# Shaping a minibinder for molybdenum cofactor guanylyltransferase

This site on molybdenum cofactor guanylyltransferase from Advenella mixes small nonpolar side chains with glutamines, histidines and charged groups. A binder must cover the nonpolar surface while compensating polar groups for the water they lose.

Target sequence: MTAISQPAQLAPREVTALILAGGQGRRLGGVDKGLVQLHDHPLVEYVLRALQPHVAHVLISANQHQEQYRQYGQVVADPPEFDGSQGPLAGLLAAAPHVTTPWLVAAGCDMPALPNDYVTHLYATLIAQGGQIAFAHAGARDHSICLLLHTHTLATLRAYLQGGRRAVLPWLESQQAVRVIFDHAQAFLNVNTPEELALAQASVTPL

Starting 71-residue minibinder: MENYNYMKSKKVSDKQLKKIVKNRVKLYNGQKKVLLEGKGIKLFADDFKIIEKHFVEFLKDVKLYKKELKQ

Here is the predicted structure of the unmutated complex.
Amino acid sequence: MTAISQPAQLAPREVTALILAGGQGRRLGGVDKGLVQLHDHPLVEYVLRALQPHVAHVLISANQHQEQYRQYGQVVADPPEFDGSQGPLAGLLAAAPHVTTPWLVAAGCDMPALPNDYVTHLYATLIAQGGQIAFAHAGARDHSICLLLHTHTLATLRAYLQGGRRAVLPWLESQQAVRVIFDHAQAFLNVNTPEELALAQASVTPL
Amino acid sequence: MENYNYMKSKKVSDKQLKKIVKNRVKLYNGQKKVLLEGKGIKLFADDFKIIEKHFVEFLKDVKLYKKELKQ
């Protein structure tokens, strides 16, 4: 008799990380946001600090600066039919064929303050509700690209995008995503402005 | 444990099993809705293979869930 079982924690060998660095014009002061320096390291390195202990592989969705990103993981570009202007779900679709693990965790390249329990909190909440996809909520905001999913949830992603739909939250809802509450809104700071970079300089622990 | 917490599988309770089944059914219906509401969708053979694999795995899980519920 085969009993249904549910792992209490994800082993790193079961998880692929996807860092979303795609999207034209994602810049701060003429520099790609993931490559902006914080304490003498690119923002993307802080995202890796949060993700790398929990994953076996790193994919980076980037349509520009691919050579610079290649030092951090395998770079994927948007599918040719979507020309790089279709938002973060196009990056997720581009990554899907390269995912050899059952689970994928994603974050933006410009989020240097992700909490140490980012992956574990997403997973623990998700399995408590019996779900297969989760995304982060902090403060009054959904951080819809901060997600953990089982690859089954990707089955109709191409069809979603081909139908002219691009919005992340409606896609997450169609996949019955679990909203996971994090207590610290500052953990999901995107560095988009000099003011936000200054906040990160004051609050983010150097590498 | 040295570098990682290894996954430890644990038998789910009947209450948890019901949640898992309900979420799988909702996921299936959401994916069906994506296909039915799209306009101009052009799926390739590989897309149908992925969709079919997912539903085959779901049906397999349903058989296991039904067998466990009868106990």

Every structure and outcome here comes from computation, not from a laboratory assay. Each design makes one or two swaps in the current lead, the best design so far.

## Serine in place of Gly30

Gly30, in the binder's second helix, grazes target Ser174. What does adding a small polar side chain do?

Result: The predicted effect is positive, and this becomes the current lead. Ser30 hydrogen-bonds to target Gln176. The binder also shifts, gaining contacts with target Ala8, Ile127 and His150 while its own Gln16 and Lys19 lose hydrogen bonds, so the serine's bond may be only part of the reason.

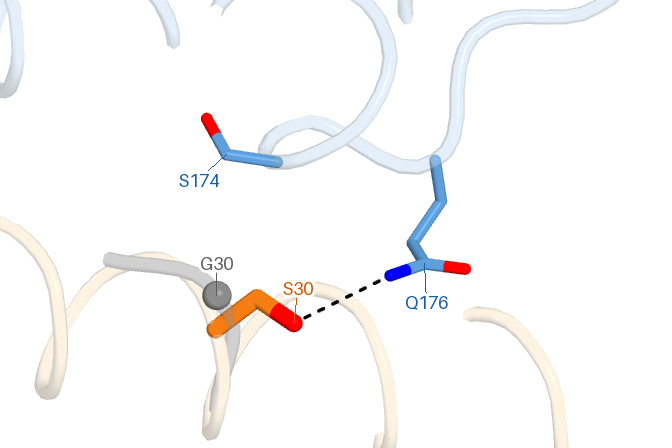
Serine (orange) in place of Gly30 (gray), with target Ser174 and Gln176 (blue). Only one of the repeated predictions is pictured each time, with dashes for its possible hydrogen bonds; the text counts only contacts that most of the models share.

## Asparagine in place of both Ser9 and Leu35

Ser9 lightly contacts target Ser5, and Leu35 skims target Ala155, Thr156 and Ala159. How do two amides fare?

Result: The modelled interaction gets much weaker, and no reliable pose emerges. Losing leucine's nonpolar bulk may matter, but neither swap is isolated.

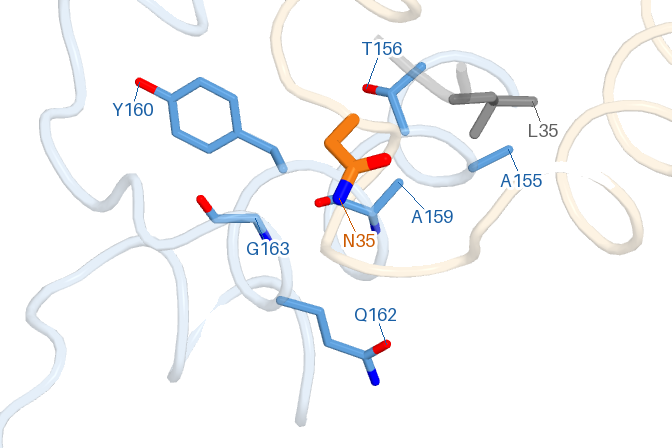
Asparagine in place of Leu35, overlaid on the earlier pose, with target Ala155, Thr156 and Ala159.

## Glutamine in place of Leu27, leucine in place of Ile50

Leu27 rests against target Gln132, Gln175 and Gln176, and Ile50 against target His152 and Ala155. What happens when polarity and branching change?

Result: This design is predicted to bind worse. Gln27 no longer packs against target Gln175, nor Leu50 against target Ala155, and binder Gln31 loses its hydrogen bond to target His152. Either swap could loosen the fit.

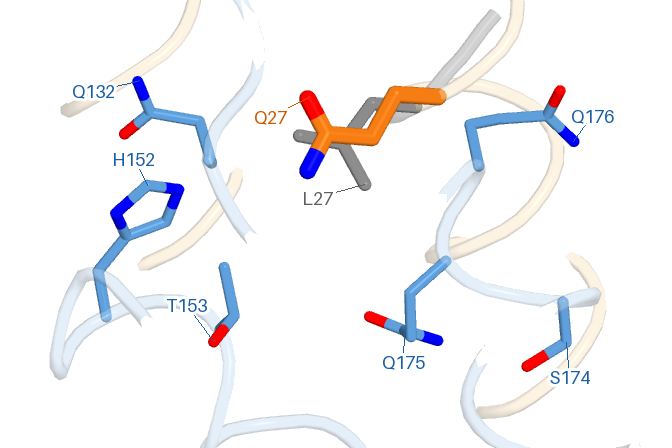
Glutamine in place of Leu27, with target Gln132, Gln175 and Gln176.

## Valine in place of Asp47

Asp47, in the third helix, lies against target Ala155. Does a nonpolar side chain suit this spot?

Result: The predicted effect is strongly negative, leaving the binder's placement uncertain. Aspartate's charge may matter: it pairs with target Arg158 in the starting design, though not in the current lead.

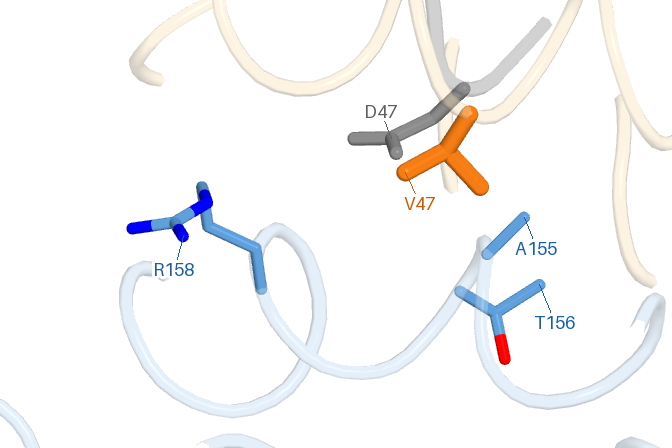
Valine in place of Asp47, overlaid on the earlier pose, with target Ala155 and Arg158.

## Valine in place of Phe44, tyrosine in place of His54

Phe44 covers target Arg158, Ala159 and Gln162, while His54 meets target His150 and His152. What comes of changing both third-helix rings?

Result: Predicted binding is far worse, with no dependable pose. Valine may fit poorly, or tyrosine may crowd the target's histidines.

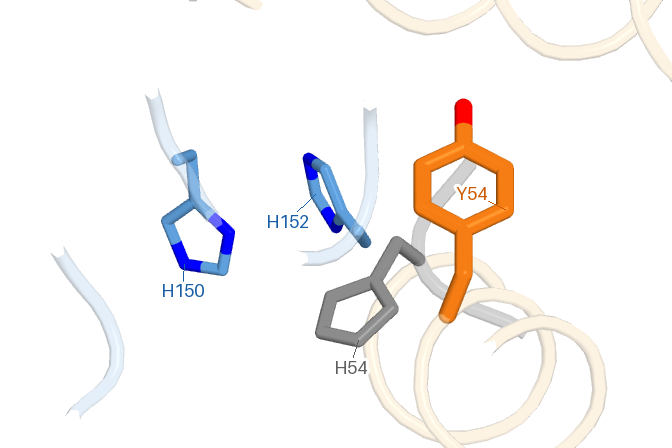
Tyrosine in place of His54, with target His150 and His152.

## Lysine in place of Glu37, glutamine in place of Ile50

Glu37 forms a salt bridge with target Arg165, and Ile50 contacts target His152 and Ala155. How do a reversed charge and an amide compare?

Result: The modelled interaction weakens greatly. Lys37 only brushes target Arg165, Gln50 keeps just target Ala155, and binder Gln31 loses its bond to target His152. Both the broken salt bridge and reduced packing may contribute.

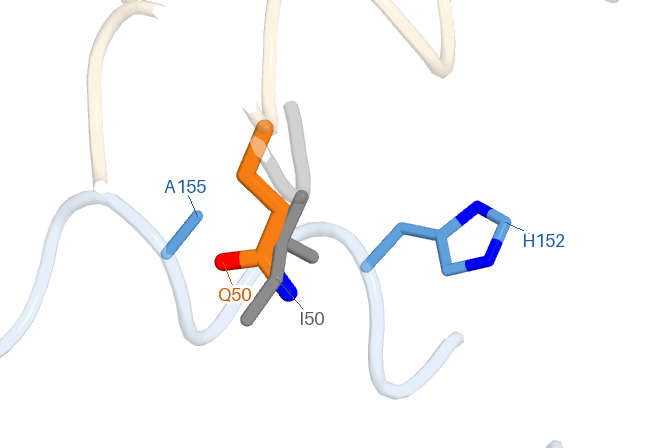
Glutamine in place of Ile50, with target His152 and Ala155.

## Arginine in place of Lys26, histidine in place of Leu27

These second-helix neighbours both touch target Gln176, and Leu27 also meets target Gln132 and Gln175. How do larger, flatter groups fare?

Result: The predicted effect is sharply negative, and the pose is unresolved. Histidine may fit leucine's space poorly, though arginine could also contribute.

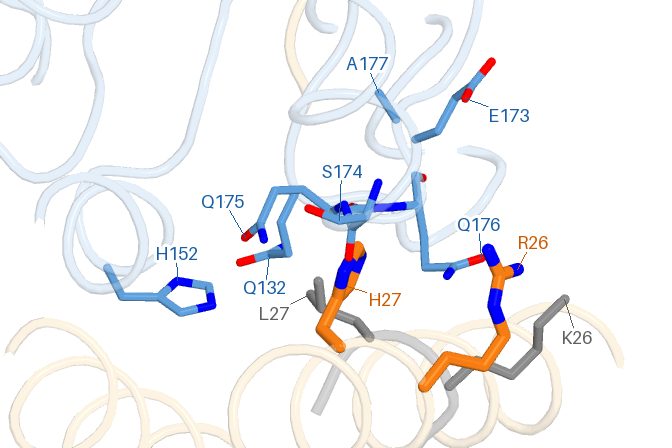
Histidine in place of Leu27 and arginine in place of Lys26, overlaid on the earlier pose, with target Gln132, Gln175 and Gln176.

## Isoleucine in place of Gly38, alanine in place of Asp47

Gly38, in a loop, just reaches target Ala159, and Asp47 touches target Ala155. What does more nonpolar surface do?

Result: The design is predicted to bind far worse. Both new side chains pack against those alanines, but the binder loses contacts with target Ala8, His152 and Arg158. Loop crowding or the missing charge could be responsible.

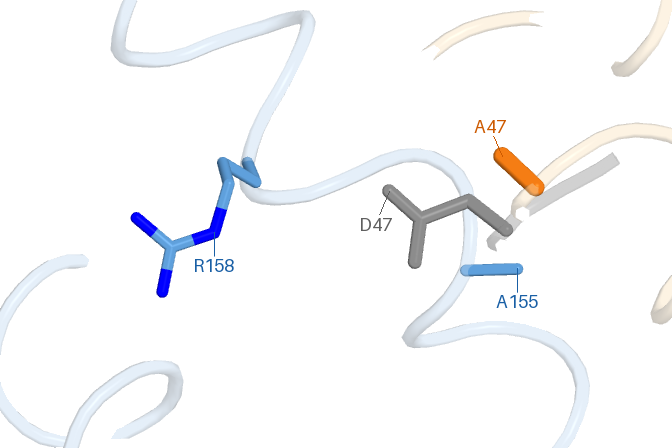
Alanine in place of Asp47, with target Ala155 and Arg158.

## Asparagine in place of both Lys26 and Leu27

Lys26 and Leu27 lie against the target's glutamines, sharing Gln176. What happens when amides face amides?

Result: The modelled interaction becomes far weaker, without a trustworthy pose. Asparagine may lack the hydrocarbon surface that the original side chains supply.

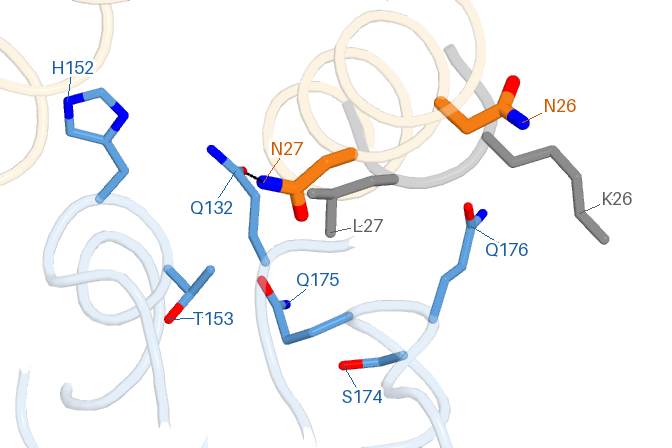
Asparagine in place of Lys26 and Leu27, with target Gln132, Gln175 and Gln176.

## Aspartate in place of Ser9

Ser9, in the first helix, grazes target Ser5. Does a negative charge matter here?

Result: Predicted binding is about the same, so the current lead stays. Asp9 makes no lasting target contact, which suggests a peripheral position.

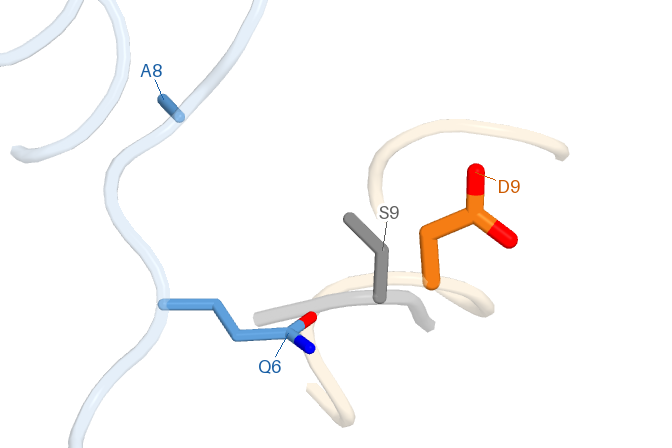
Aspartate in place of Ser9, with target Gln6 and Ala8.

## Serine in place of Arg24, asparagine in place of Phe44

Arg24 leans on target Gln132, and Phe44 on target Arg158, Ala159 and Gln162. What do smaller polar residues do?

Result: The predicted effect is strongly negative, with no clear placement. Both swaps remove packing surface, and either could be responsible.

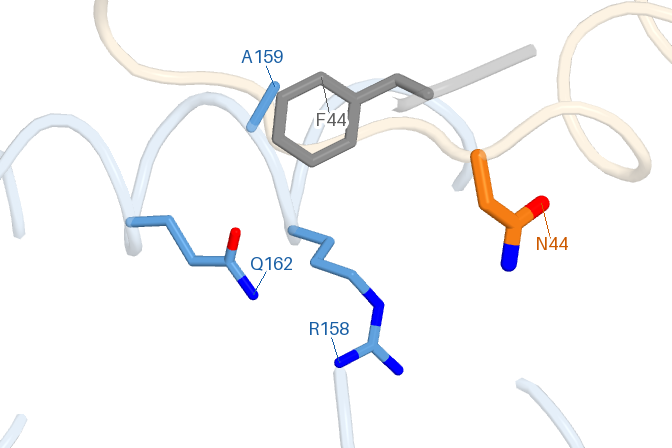
Asparagine in place of Phe44, overlaid on the earlier pose, with target Arg158, Ala159 and Gln162.

## Tryptophan in place of Phe44

Phe44 spans target Arg158, Ala159 and Gln162. How does a larger ring compare?

Result: This design is predicted to bind much worse, and its pose is uncertain. Tryptophan may be too bulky for the space.

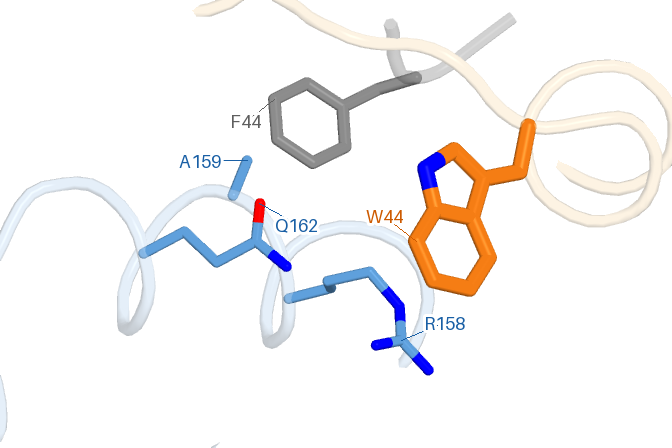
Tryptophan in place of Phe44, overlaid on the earlier pose, with target Arg158, Ala159 and Gln162.

## Leucine in place of Asp47

Asp47 touches target Ala155. What does a similarly branched but uncharged side chain do?

Result: The modelled interaction gets much weaker, and no pose is reliable. As with valine, the loss of charge or polarity is a plausible cause.

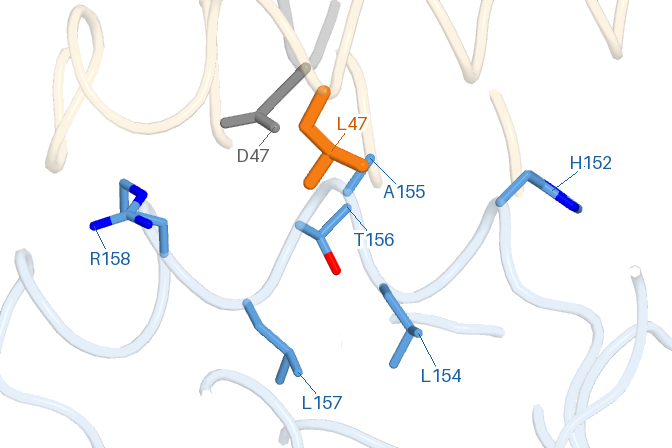
Leucine in place of Asp47, overlaid on the earlier pose, with target Ala155 and Arg158.

## Leucine in place of Phe44

Phe44 lays its ring across target Arg158, Ala159 and Gln162. How does an aliphatic side chain fare?

Result: Predicted binding is far worse, with the placement in doubt. Nonpolar character alone seems insufficient, so phenylalanine's size and shape probably matter.

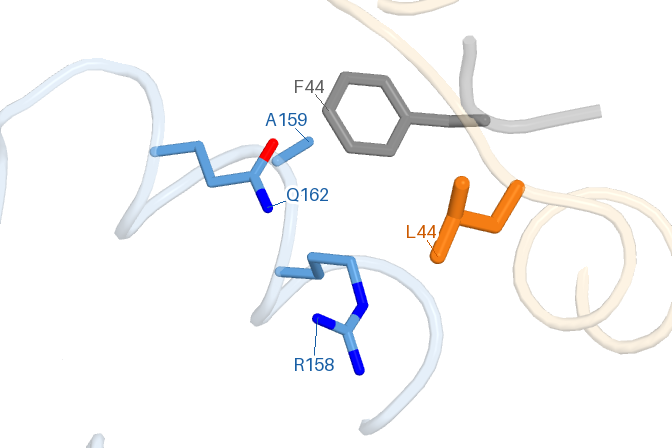
Leucine in place of Phe44, overlaid on the earlier pose, with target Arg158, Ala159 and Gln162.

## Glutamine in place of Asn3, alanine in place of Gly38

Asn3, in the first helix, has no consistent target contact, and Gly38 skims target Ala159. What does one more carbon on each do?

Result: This design is predicted to bind better and becomes the current lead. Gln3 packs against target Ile127 and hydrogen-bonds to its backbone, while Ala38 settles on target Ala159. Binder Tyr6 gains target Ala128, binder Glu2 nears target Glu14, and contacts with target Ala8, His150 and Gln162 are lost. The extra reach of either swap may explain the gain.

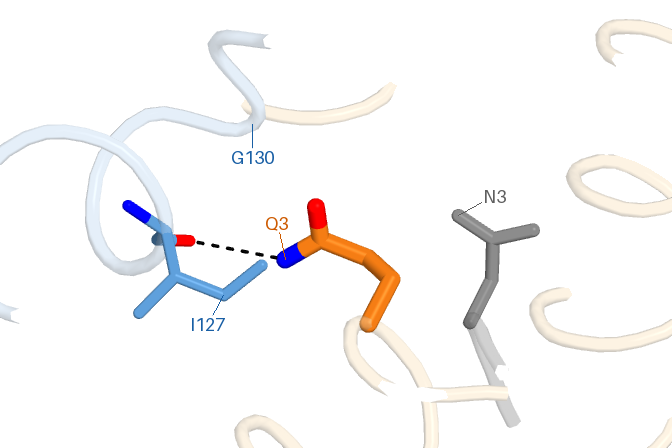
Glutamine in place of Asn3, with target Ile127 and Gly130.

## Aspartate in place of Glu2, alanine in place of Ile41

Glu2 hydrogen-bonds to target Trp103 near the like charge of target Glu14. Ile41, in the third helix, has no stable target contact. What does shortening both do?

Result: The modelled interaction gets stronger, and both swaps join the current lead. Asp2 keeps the hydrogen bond and now packs against target Trp103, still near target Glu14. Binder Phe44 regains target Gln162. Closer packing may help, but neither swap is isolated.

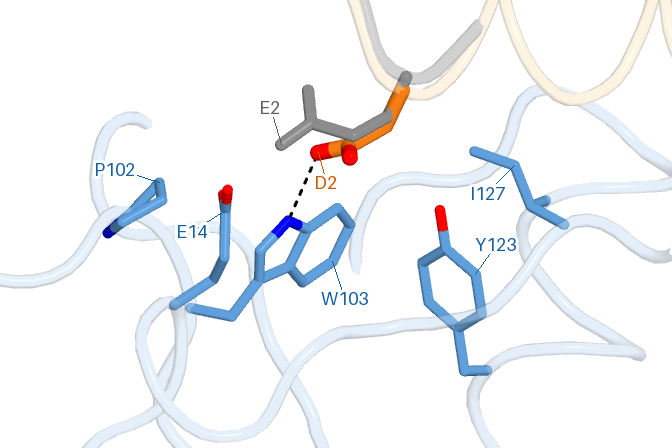
Aspartate in place of Glu2, with target Glu14 and Trp103.

## Serine in place of Asp2

Asp2 bonds to and rests on target Trp103, beside target Glu14. What does removing its charge do?

Result: The predicted effect is roughly neutral, and the current lead stays. Ser2 keeps the hydrogen bond, and relief from repulsion may offset the lost packing.

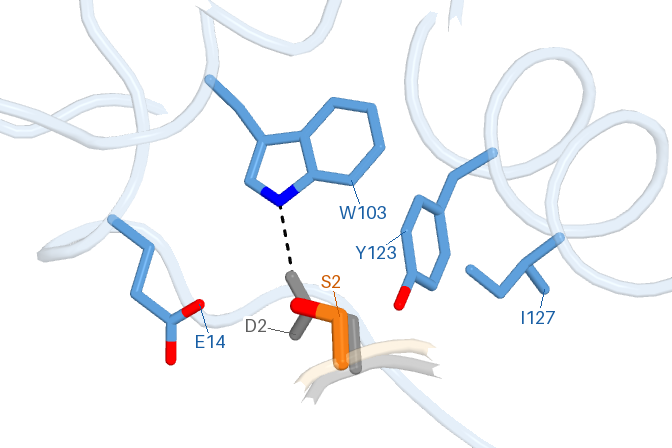
Serine in place of Asp2, with target Glu14 and Trp103.

## What this target wants from a binder

The best design carries Asp2, Gln3, Ser30, Ala38 and Ala41. It is predicted to bind far better than the start, with a confidently modelled interface.

Final sequence: MDQYNYMKSKKVSDKQLKKIVKNRVKLYNSQKKVLLEAKGAKLFADDFKIIEKHFVEFLKDVKLYKKELKQ

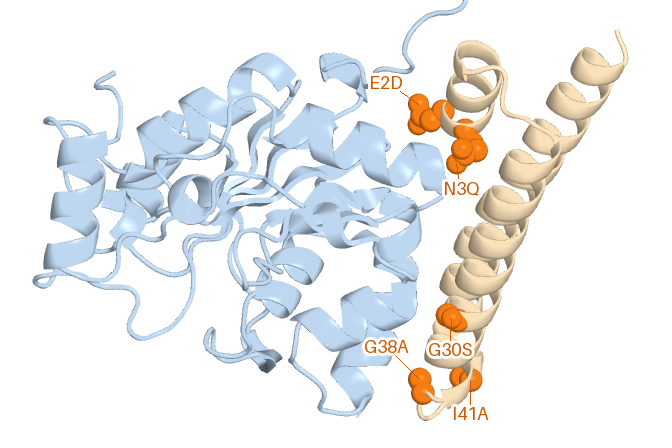
The final complex, with the target pale blue, the binder pale orange and the changed side chains as orange spheres.

The predictions favor closely fitting nonpolar side chains on the binder's second and third helices: Leu27 against the target's glutamines, Phe44 over target Arg158, Ala159 and Gln162, and Ile50 beside target His152 and Ala155. They also favor keeping Asp47. Evidence is firmest for Phe44 and Asp47, each tested by single swaps.

Around this core, the predictions favor modest additions: Ser30 bonding to target Gln176 and, tested only together, Gln3 reaching target Ile127 and Ala38 meeting target Ala159. Binder position 2 accepts aspartate or serine as a partner for target Trp103.

They argue against resizing Phe44 or making Asp47 nonpolar. On the less certain evidence of paired swaps, they also discourage polar residues at binder positions 27, 35 and 50, and reversing the charge of Glu37.